# Editing a helical minibinder against a nuclear transport factor 2 family protein

This site on a nuclear transport factor 2 family protein from Rhodanobacteraceae poses a mixed chemical problem. Its largely helical surface sets small nonpolar side chains among charged ones, so a binder has to cover the greasy patches without stranding polar groups away from water.

Target sequence: MMALTVATWHEIVRTRDARRLVDLLAEDVVFHSPVVHTPQRGKAITTQYLAAALHVLGNDTFRYLREICGDRDAVLEFQLELDGIEVNGVDMMRWDGEGRITEFKVMLRPLKAVNLVHAKMGEMLQASRHVAGTPEAEAAYRSTASDGKGQPA

Starting binder, a 67-residue minibinder: SEEEREKERKDKLEKFNIALIEIAPYFQKYKKGEVDEDELKALIAEKASEYFTKEEFFELYEEVKNQ

All structures and binding effects here were computed, and none was measured. Each step modified the parent sequence, meaning the best design up to that point. Edited residues belong to the binder, and the partners they touch belong to the target.

## Step 1: Glu50Ile and Phe57Leu

Glu50 made a backbone hydrogen bond with Arg19, and Phe57 rested on Tyr141. The edits left a weaker predicted binder and were dropped. No reliable bound structure emerged, so the contacts could not explain the loss.

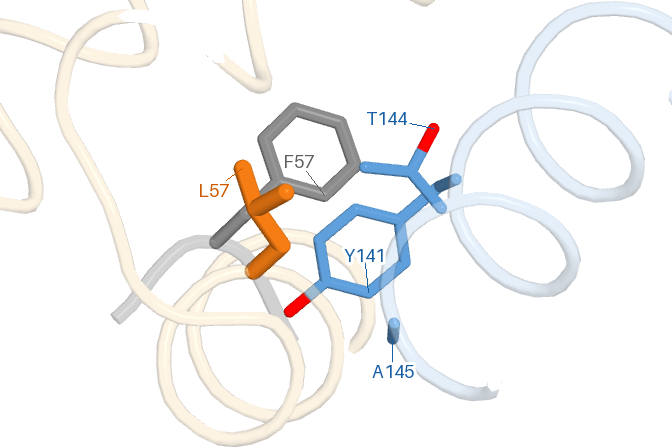
Phe57Leu near target Tyr141, Thr144 and Ala145, with the old side chain gray, the new one orange and the target blue. Dashes in these pictures mark polar contacts in a single prediction; the text follows the consensus of the predictions, so the two can differ.

## Step 2: Glu14Tyr and Tyr61Gln

Glu14 touched Ala44 and formed a salt bridge with Lys43, but sat near the like-charged Glu27. Tyr61 lay against Glu138 and Tyr141. I'd call this pair a predicted winner, and it was carried forward.

Tyr14 contacted Val22, Lys43 and Ala44 and hydrogen-bonded to Glu27, while Gln61 bonded to the Ala132 backbone. Turning a repulsion into a hydrogen bond probably helped, though neither edit was tried alone.

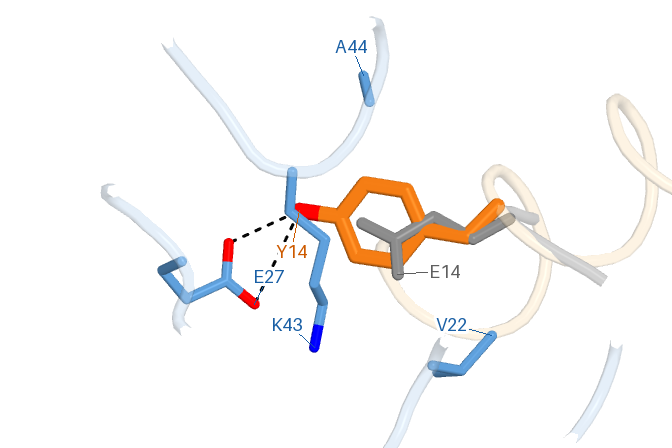
Glu14Tyr with target Val22, Glu27, Lys43 and Ala44.

## Step 3: Asn17Gln and Ile44Gly

Asn17 touched Gln48, and Ile44 covered Ala137 and Ala140. The predicted affinity trailed that of the parent sequence, with no dependable binding arrangement. Glycine may have loosened the second helix, but its share was uncertain.

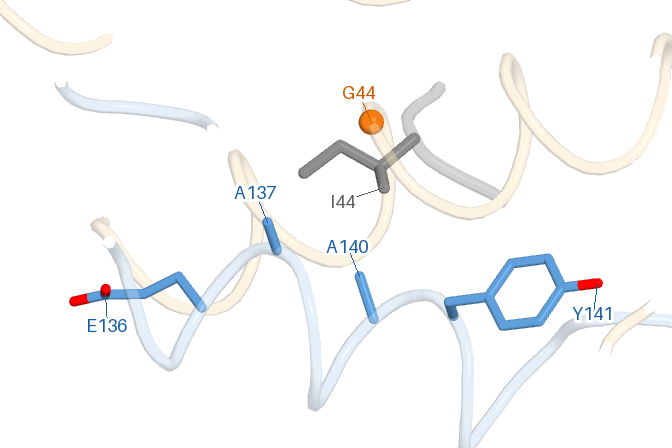
Ile44Gly laid onto the earlier design's pose, near target Glu136, Ala137, Ala140 and Tyr141.

## Step 4: Asn17Leu

Asn17 still leaned on Gln48. Asn17Leu on the target: probable improvement, and it was kept.

Leu17 reached Ala44 as well as Gln48. Leucine favors helices and can shield both an alanine methyl and the carbon stem of a glutamine, which plausibly explained the gain.

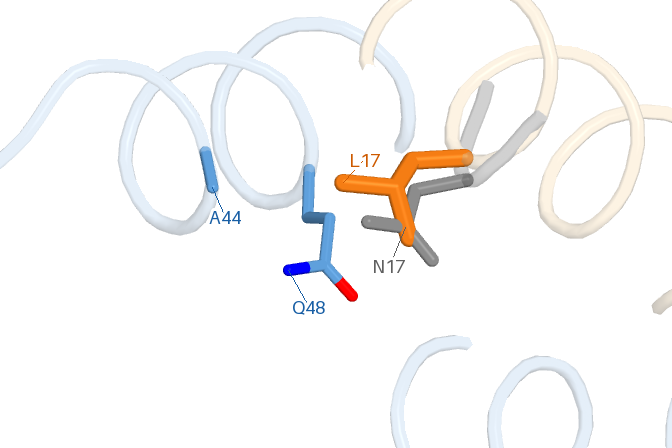
Asn17Leu with target Ala44 and Gln48.

## Step 5: Tyr14Phe and Tyr51Leu

Tyr14 held its hydrogen bond to Glu27, and Tyr51 lay along Arg19. With these edits, predicted affinity fell sharply and the model found no convincing complex. Phenylalanine lacks the hydroxyl that Glu27 accepted, a possible cause, but Leu51 could also have contributed.

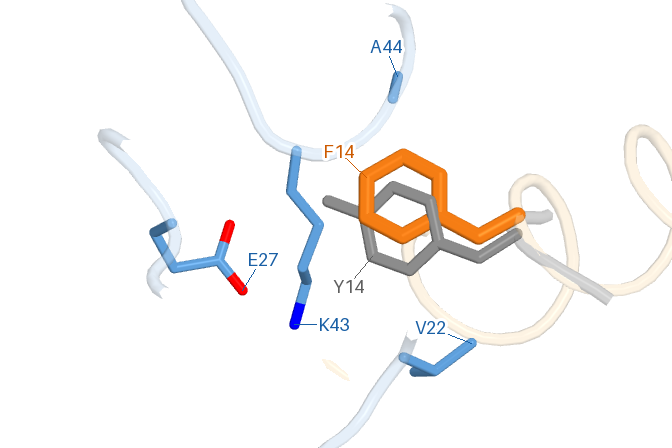
Tyr14Phe with target Val22, Glu27, Lys43 and Ala44.

## Step 6: Tyr14Gln

Tyr14 spanned Val22, Glu27, Lys43 and Ala44. When Tyr14Gln was modeled, the complex was severely destabilized and its geometry became uncertain. Glutamine can donate a hydrogen bond, so tyrosine's reach and flat ring probably mattered too.

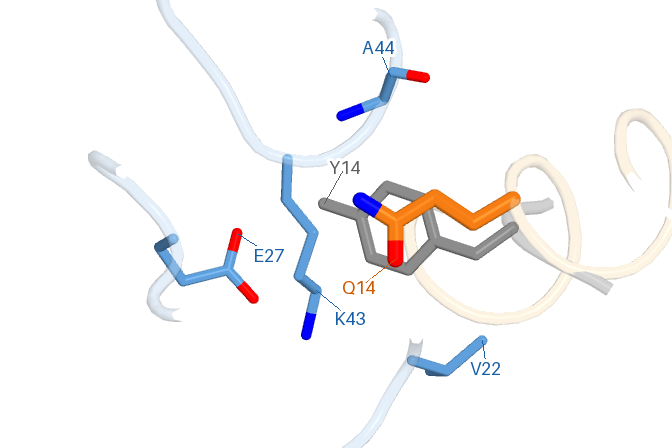
Tyr14Gln with target Val22, Glu27, Lys43 and Ala44.

## Step 7: Tyr14Phe, Ala24Leu and Gln61Glu

Besides Tyr14's link to Glu27, these edits involved Ala24, nestled against Ala127 and Ser128, and Gln61, bonded to the Ala132 backbone. They left a much weaker predicted binder, without a trustworthy placement. Both Phe14 and Glu61 gave up hydrogen-bond donors, and Leu24 may have crowded a tight spot.

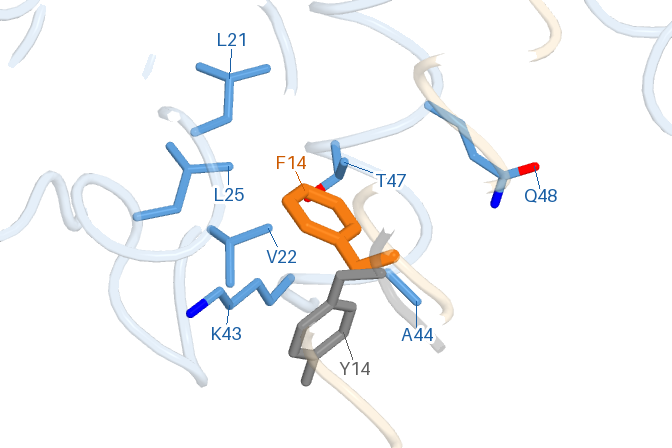
Tyr14Phe laid onto the earlier design's pose, near target Val22, Lys43, Ala44, Thr47 and Gln48.

## Step 8: Lys10Glu, Ala45Pro and Tyr51His

Lys10 grazed Glu27, Ala45 touched Thr144, and Tyr51 met Arg19. I'd call this set a heavy predicted loser, and it gave no credible bound model. Proline inside a helix was my main suspect, although Glu10 also brought negative charge toward Glu27.

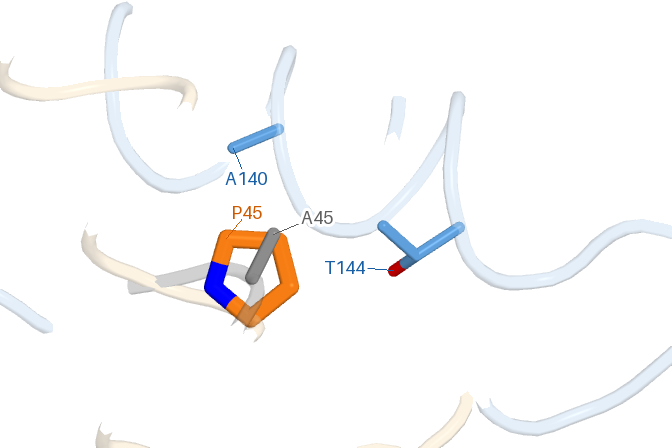
Ala45Pro with target Ala140 and Thr144.

## Step 9: Lys15Leu and Glu22Asp

Lys15 only brushed the target's Val22, and the binder's Glu22 hardly reached His55. The computed affinity exceeded that of the parent sequence, so both edits stayed.

Leu15 settled against Arg19 and Val22, and Asp22 hydrogen-bonded to His55. Added nonpolar burial and a shorter, less floppy acid were both plausible contributors.

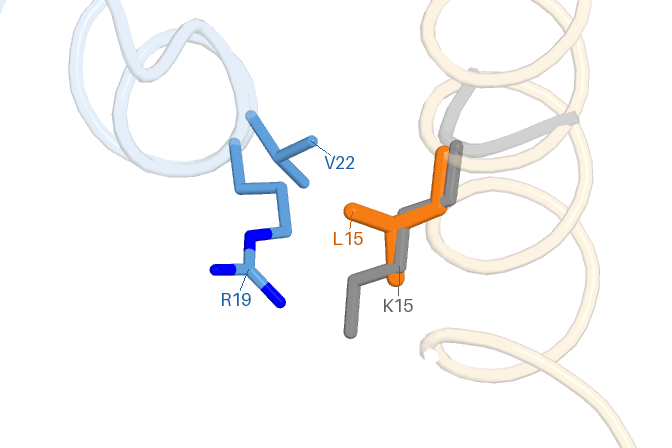
Lys15Leu with target Arg19 and Val22.

## Step 10: Pro25Gln and Tyr26Leu

Pro25 touched Met124, while Tyr26 had no steady partner. This pair on the target: probable wash, and it was not adopted.

Gln25 touched both His55 and Met124, and Leu26 found no partner either. The binder's Lys65 lost its salt bridge to Glu138, perhaps offsetting any gain.

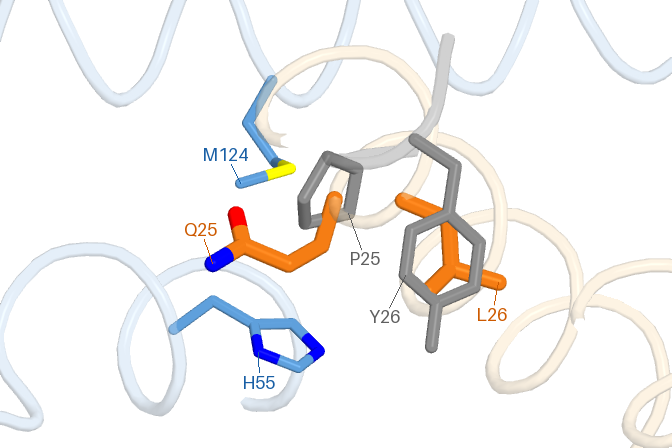
Pro25Gln and Tyr26Leu with target His55 and Met124.

## Step 11: Leu15Met, Ile44Val and Tyr51Gln

Leu15 covered Arg19 and Val22, Ile44 met Ala137 and Ala140, and Tyr51 touched Arg19. Predicted affinity held steady, and the parent sequence remained.

Met15 preserved leucine's contacts, whereas Val44 and Gln51 lost steady touch with the target. Those contacts seemed dispensable, although a new salt bridge from binder Lys10 to Glu27 may have compensated.

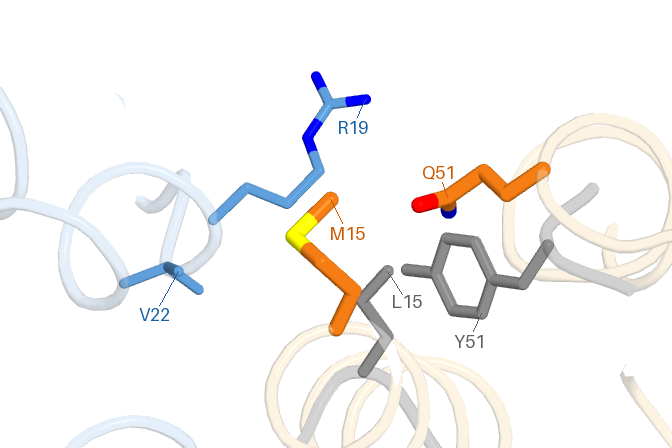
Leu15Met and Tyr51Gln with target Arg19 and Val22.

## Step 12: Tyr14Thr, Leu17Asn and Gln61Tyr

Tyr14 bonded to Glu27, Leu17 covered Ala44 and Gln48, and Gln61 bonded to the Ala132 backbone. When these edits were modeled, the complex was destabilized.

Thr14 touched Val22 and Thr47 but missed Glu27, and Asn17 gave up Ala44. Tyr61 retained the backbone bond, so the first two edits were the likelier causes.

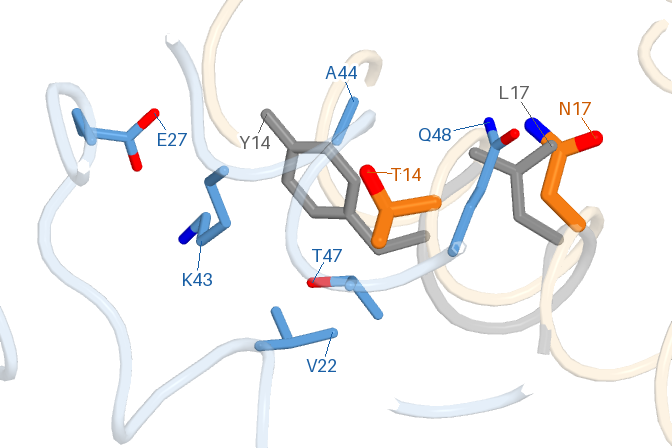
Tyr14Thr and Leu17Asn with target Val22, Glu27, Lys43, Ala44, Thr47 and Gln48.

## Step 13: Leu15Val, Leu17Ile and Ile18Met

Leu15 lay on Arg19 and Val22, Leu17 on Ala44 and Gln48, and Ile18 on Ala18 and Thr47. The edits left a far weaker predicted binder with no settled position on the target. All three stayed nonpolar, so shape probably mattered, and beta-branched valine and isoleucine also suit helices less well than leucine.

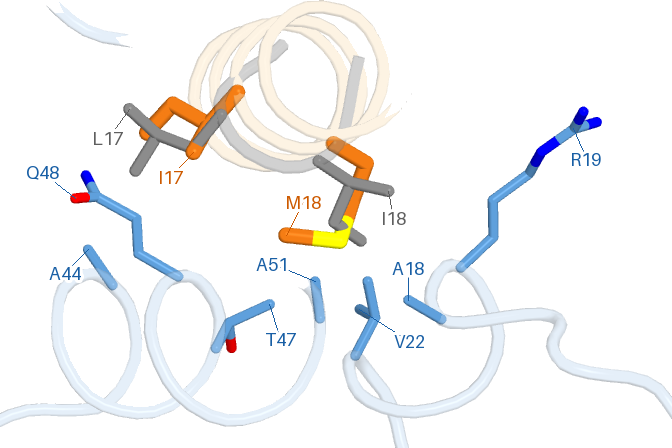
Ile18Met and Leu17Ile with target Ala18, Val22, Ala44, Thr47, Gln48 and Ala51.

## Step 14: Ala19Leu, Pro25Gln and Glu46Lys

Pro25 touched Met124, while neither Ala19 nor Glu46 had a steady partner. I'd call this trio a predicted winner, and it became the parent sequence.

Gln25 touched His55 and Met124 and now hydrogen-bonded to His55. Leu19 and Lys46 made no steady target contact. Since Pro25Gln had been part of a neutral pair in step 10, these two may have helped indirectly through the binder's fold.

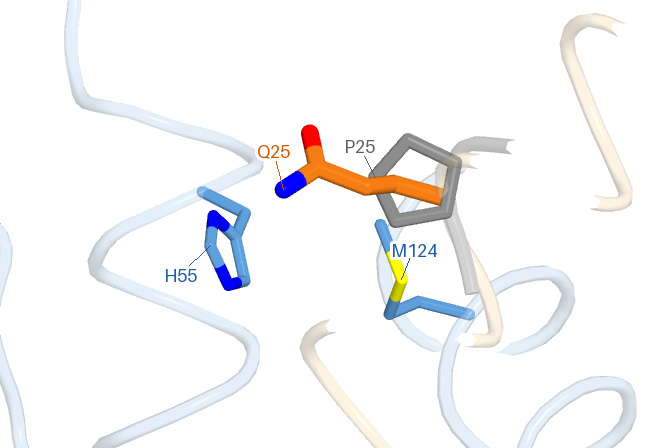
Pro25Gln with target His55 and Met124.

## Step 15: Phe57Leu and Lys65Tyr

Phe57 rested on Tyr141, and Lys65 formed a salt bridge with Glu138. The predicted affinity roughly equaled that of the parent sequence, which was retained.

Leu57 still met Tyr141, while Tyr65 had no lasting partner. The bridge appeared optional, and leucine's adequacy here cast some suspicion on Glu50Ile in step 1.

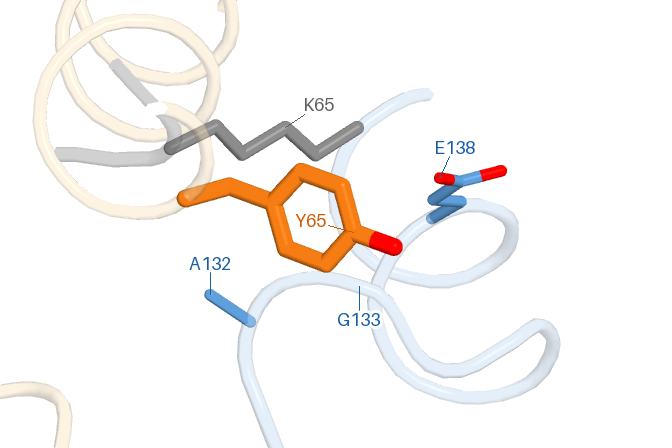
Lys65Tyr near target Ala132, Gly133 and Glu138.

## Step 16: Leu15Met and Glu50Thr

Leu15 covered Arg19 and Val22, and Glu50 now formed a salt bridge with Arg19. These edits on the target: probable wash, and neither was kept.

Met15 again matched leucine's contacts, and Thr50 hydrogen-bonded to Arg19. A neutral polar partner apparently served that arginine about as well as an acid.

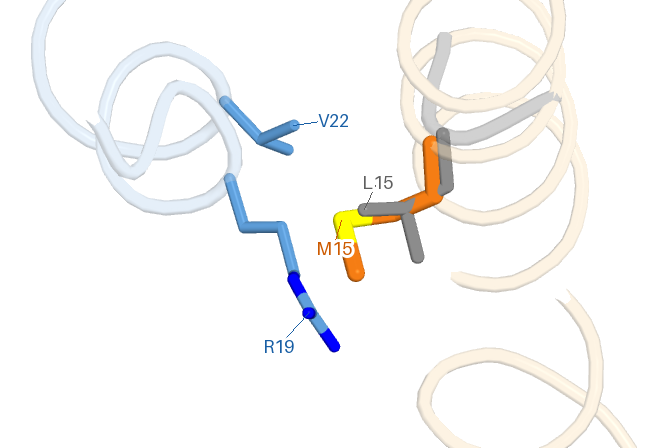
Leu15Met with target Arg19 and Val22.

## Step 17: Gln25Arg, Tyr51Ile and Phe52Lys

Gln25 bonded to His55, Tyr51 touched Arg19, and Phe52, in a loop, made a backbone hydrogen bond with Tyr141. With these edits, predicted affinity fell.

Arg25 stayed against His55 and Met124 without the hydrogen bond, and Ile51 and Lys52 merely skimmed Tyr141. The missing bonds or a disturbed loop could have accounted for the drop.

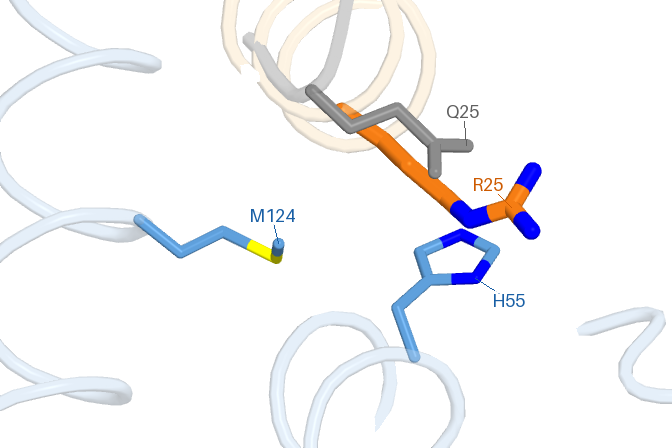
Gln25Arg with target His55 and Met124.

## Step 18: Tyr14Trp and Phe57Thr

Tyr14 bonded to Glu27, and Phe57 lay on Tyr141. When the pair was modeled, the complex was strongly destabilized.

Trp14 touched the same neighbors as tyrosine but made no hydrogen bond to Glu27, suggesting that a ring alone was insufficient. Thr57 still reached Tyr141, though its small polar side chain may have shared the blame.

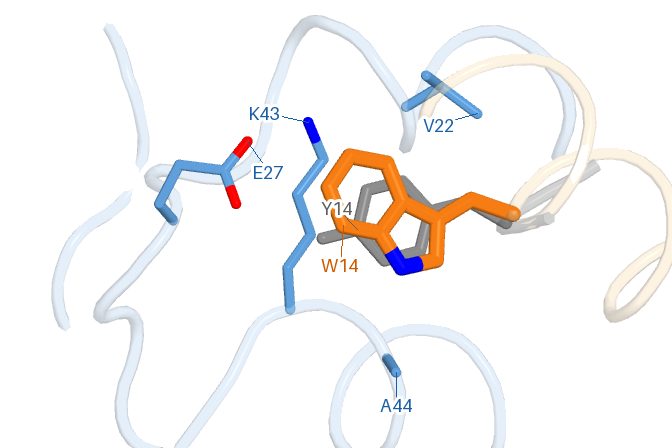
Tyr14Trp with target Val22, Glu27, Lys43 and Ala44.

## Step 19: Leu17Met, Ile18Trp and Ala48Leu

Leu17 covered Ala44 and Gln48, Ile18 touched Ala18 and Thr47, and Ala48 met Tyr141. The edits left a much weaker predicted binder.

Met17 and Leu48 kept their partners, while Trp18 also reached Arg16, Leu21, Ala51 and Leu54. Elsewhere, binder Ile21 lost Ser128 and Glu50 lost its bridge to Arg19. The extra bulk may have shifted the binder out of its fit.

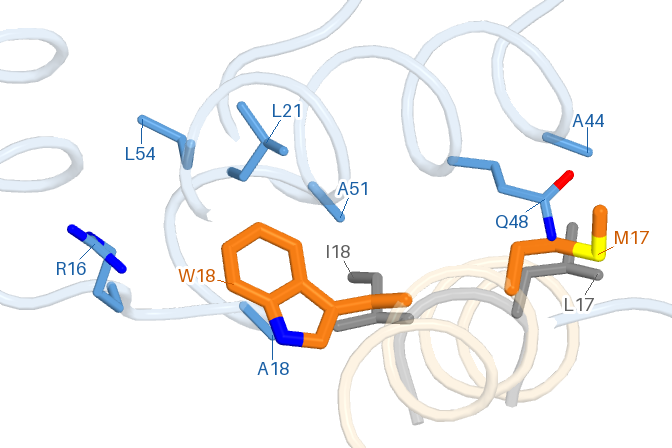
Ile18Trp and Leu17Met with target Arg16, Ala18, Leu21, Ala44, Gln48, Ala51 and Leu54.

## What this target wants from a binder

The best design came from step 14 and combined Glu14Tyr, Lys15Leu, Asn17Leu, Ala19Leu, Glu22Asp, Pro25Gln, Glu46Lys and Tyr61Gln. It was predicted to bind far better than the start, with a confidently modeled interface.

Final sequence: SEEEREKERKDKLYLFLILLIDIAQYFQKYKKGEVDEDELKALIAKKASEYFTKEEFFELQEEVKNQ

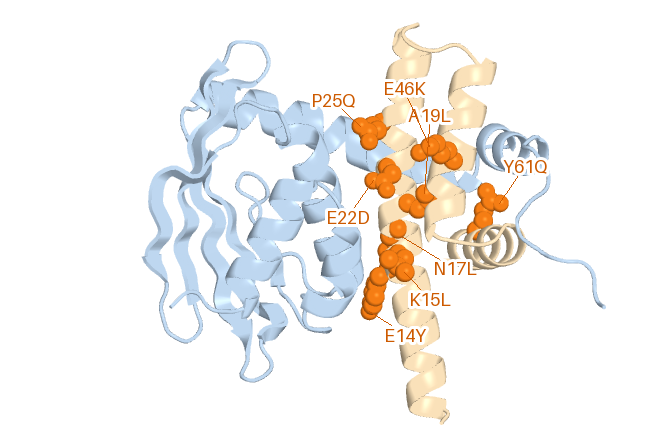
The final complex, with the target pale blue, the binder pale orange and side chains that differ from the start as orange spheres.

The predictions favored an interface built around the binder's first helix. Tyr14 offered a ring for the target's Val22, Lys43 and Ala44 and a hydroxyl for Glu27, and every variant replacing it fared worse. Leucine or methionine suited position 15, and leucine suited 17, the only gain traced to a single edit. Binder Ile18, Ile21 and Ala24 supplied close nonpolar contacts, while Asp22 and Gln25 gave the target's His55 polar partners.

The other helices covered the target's Tyr141 and seemed more forgiving. Binder position 57 accepted phenylalanine or leucine, position 50 accepted glutamate or threonine facing Arg19, and the Lys65 salt bridge looked expendable.

With the caveat that most losses came from combined edits, the predictions argued against extra bulk at binder positions 18 and 24, beta-branching at 15 and 17, and glycine or proline within the second helix.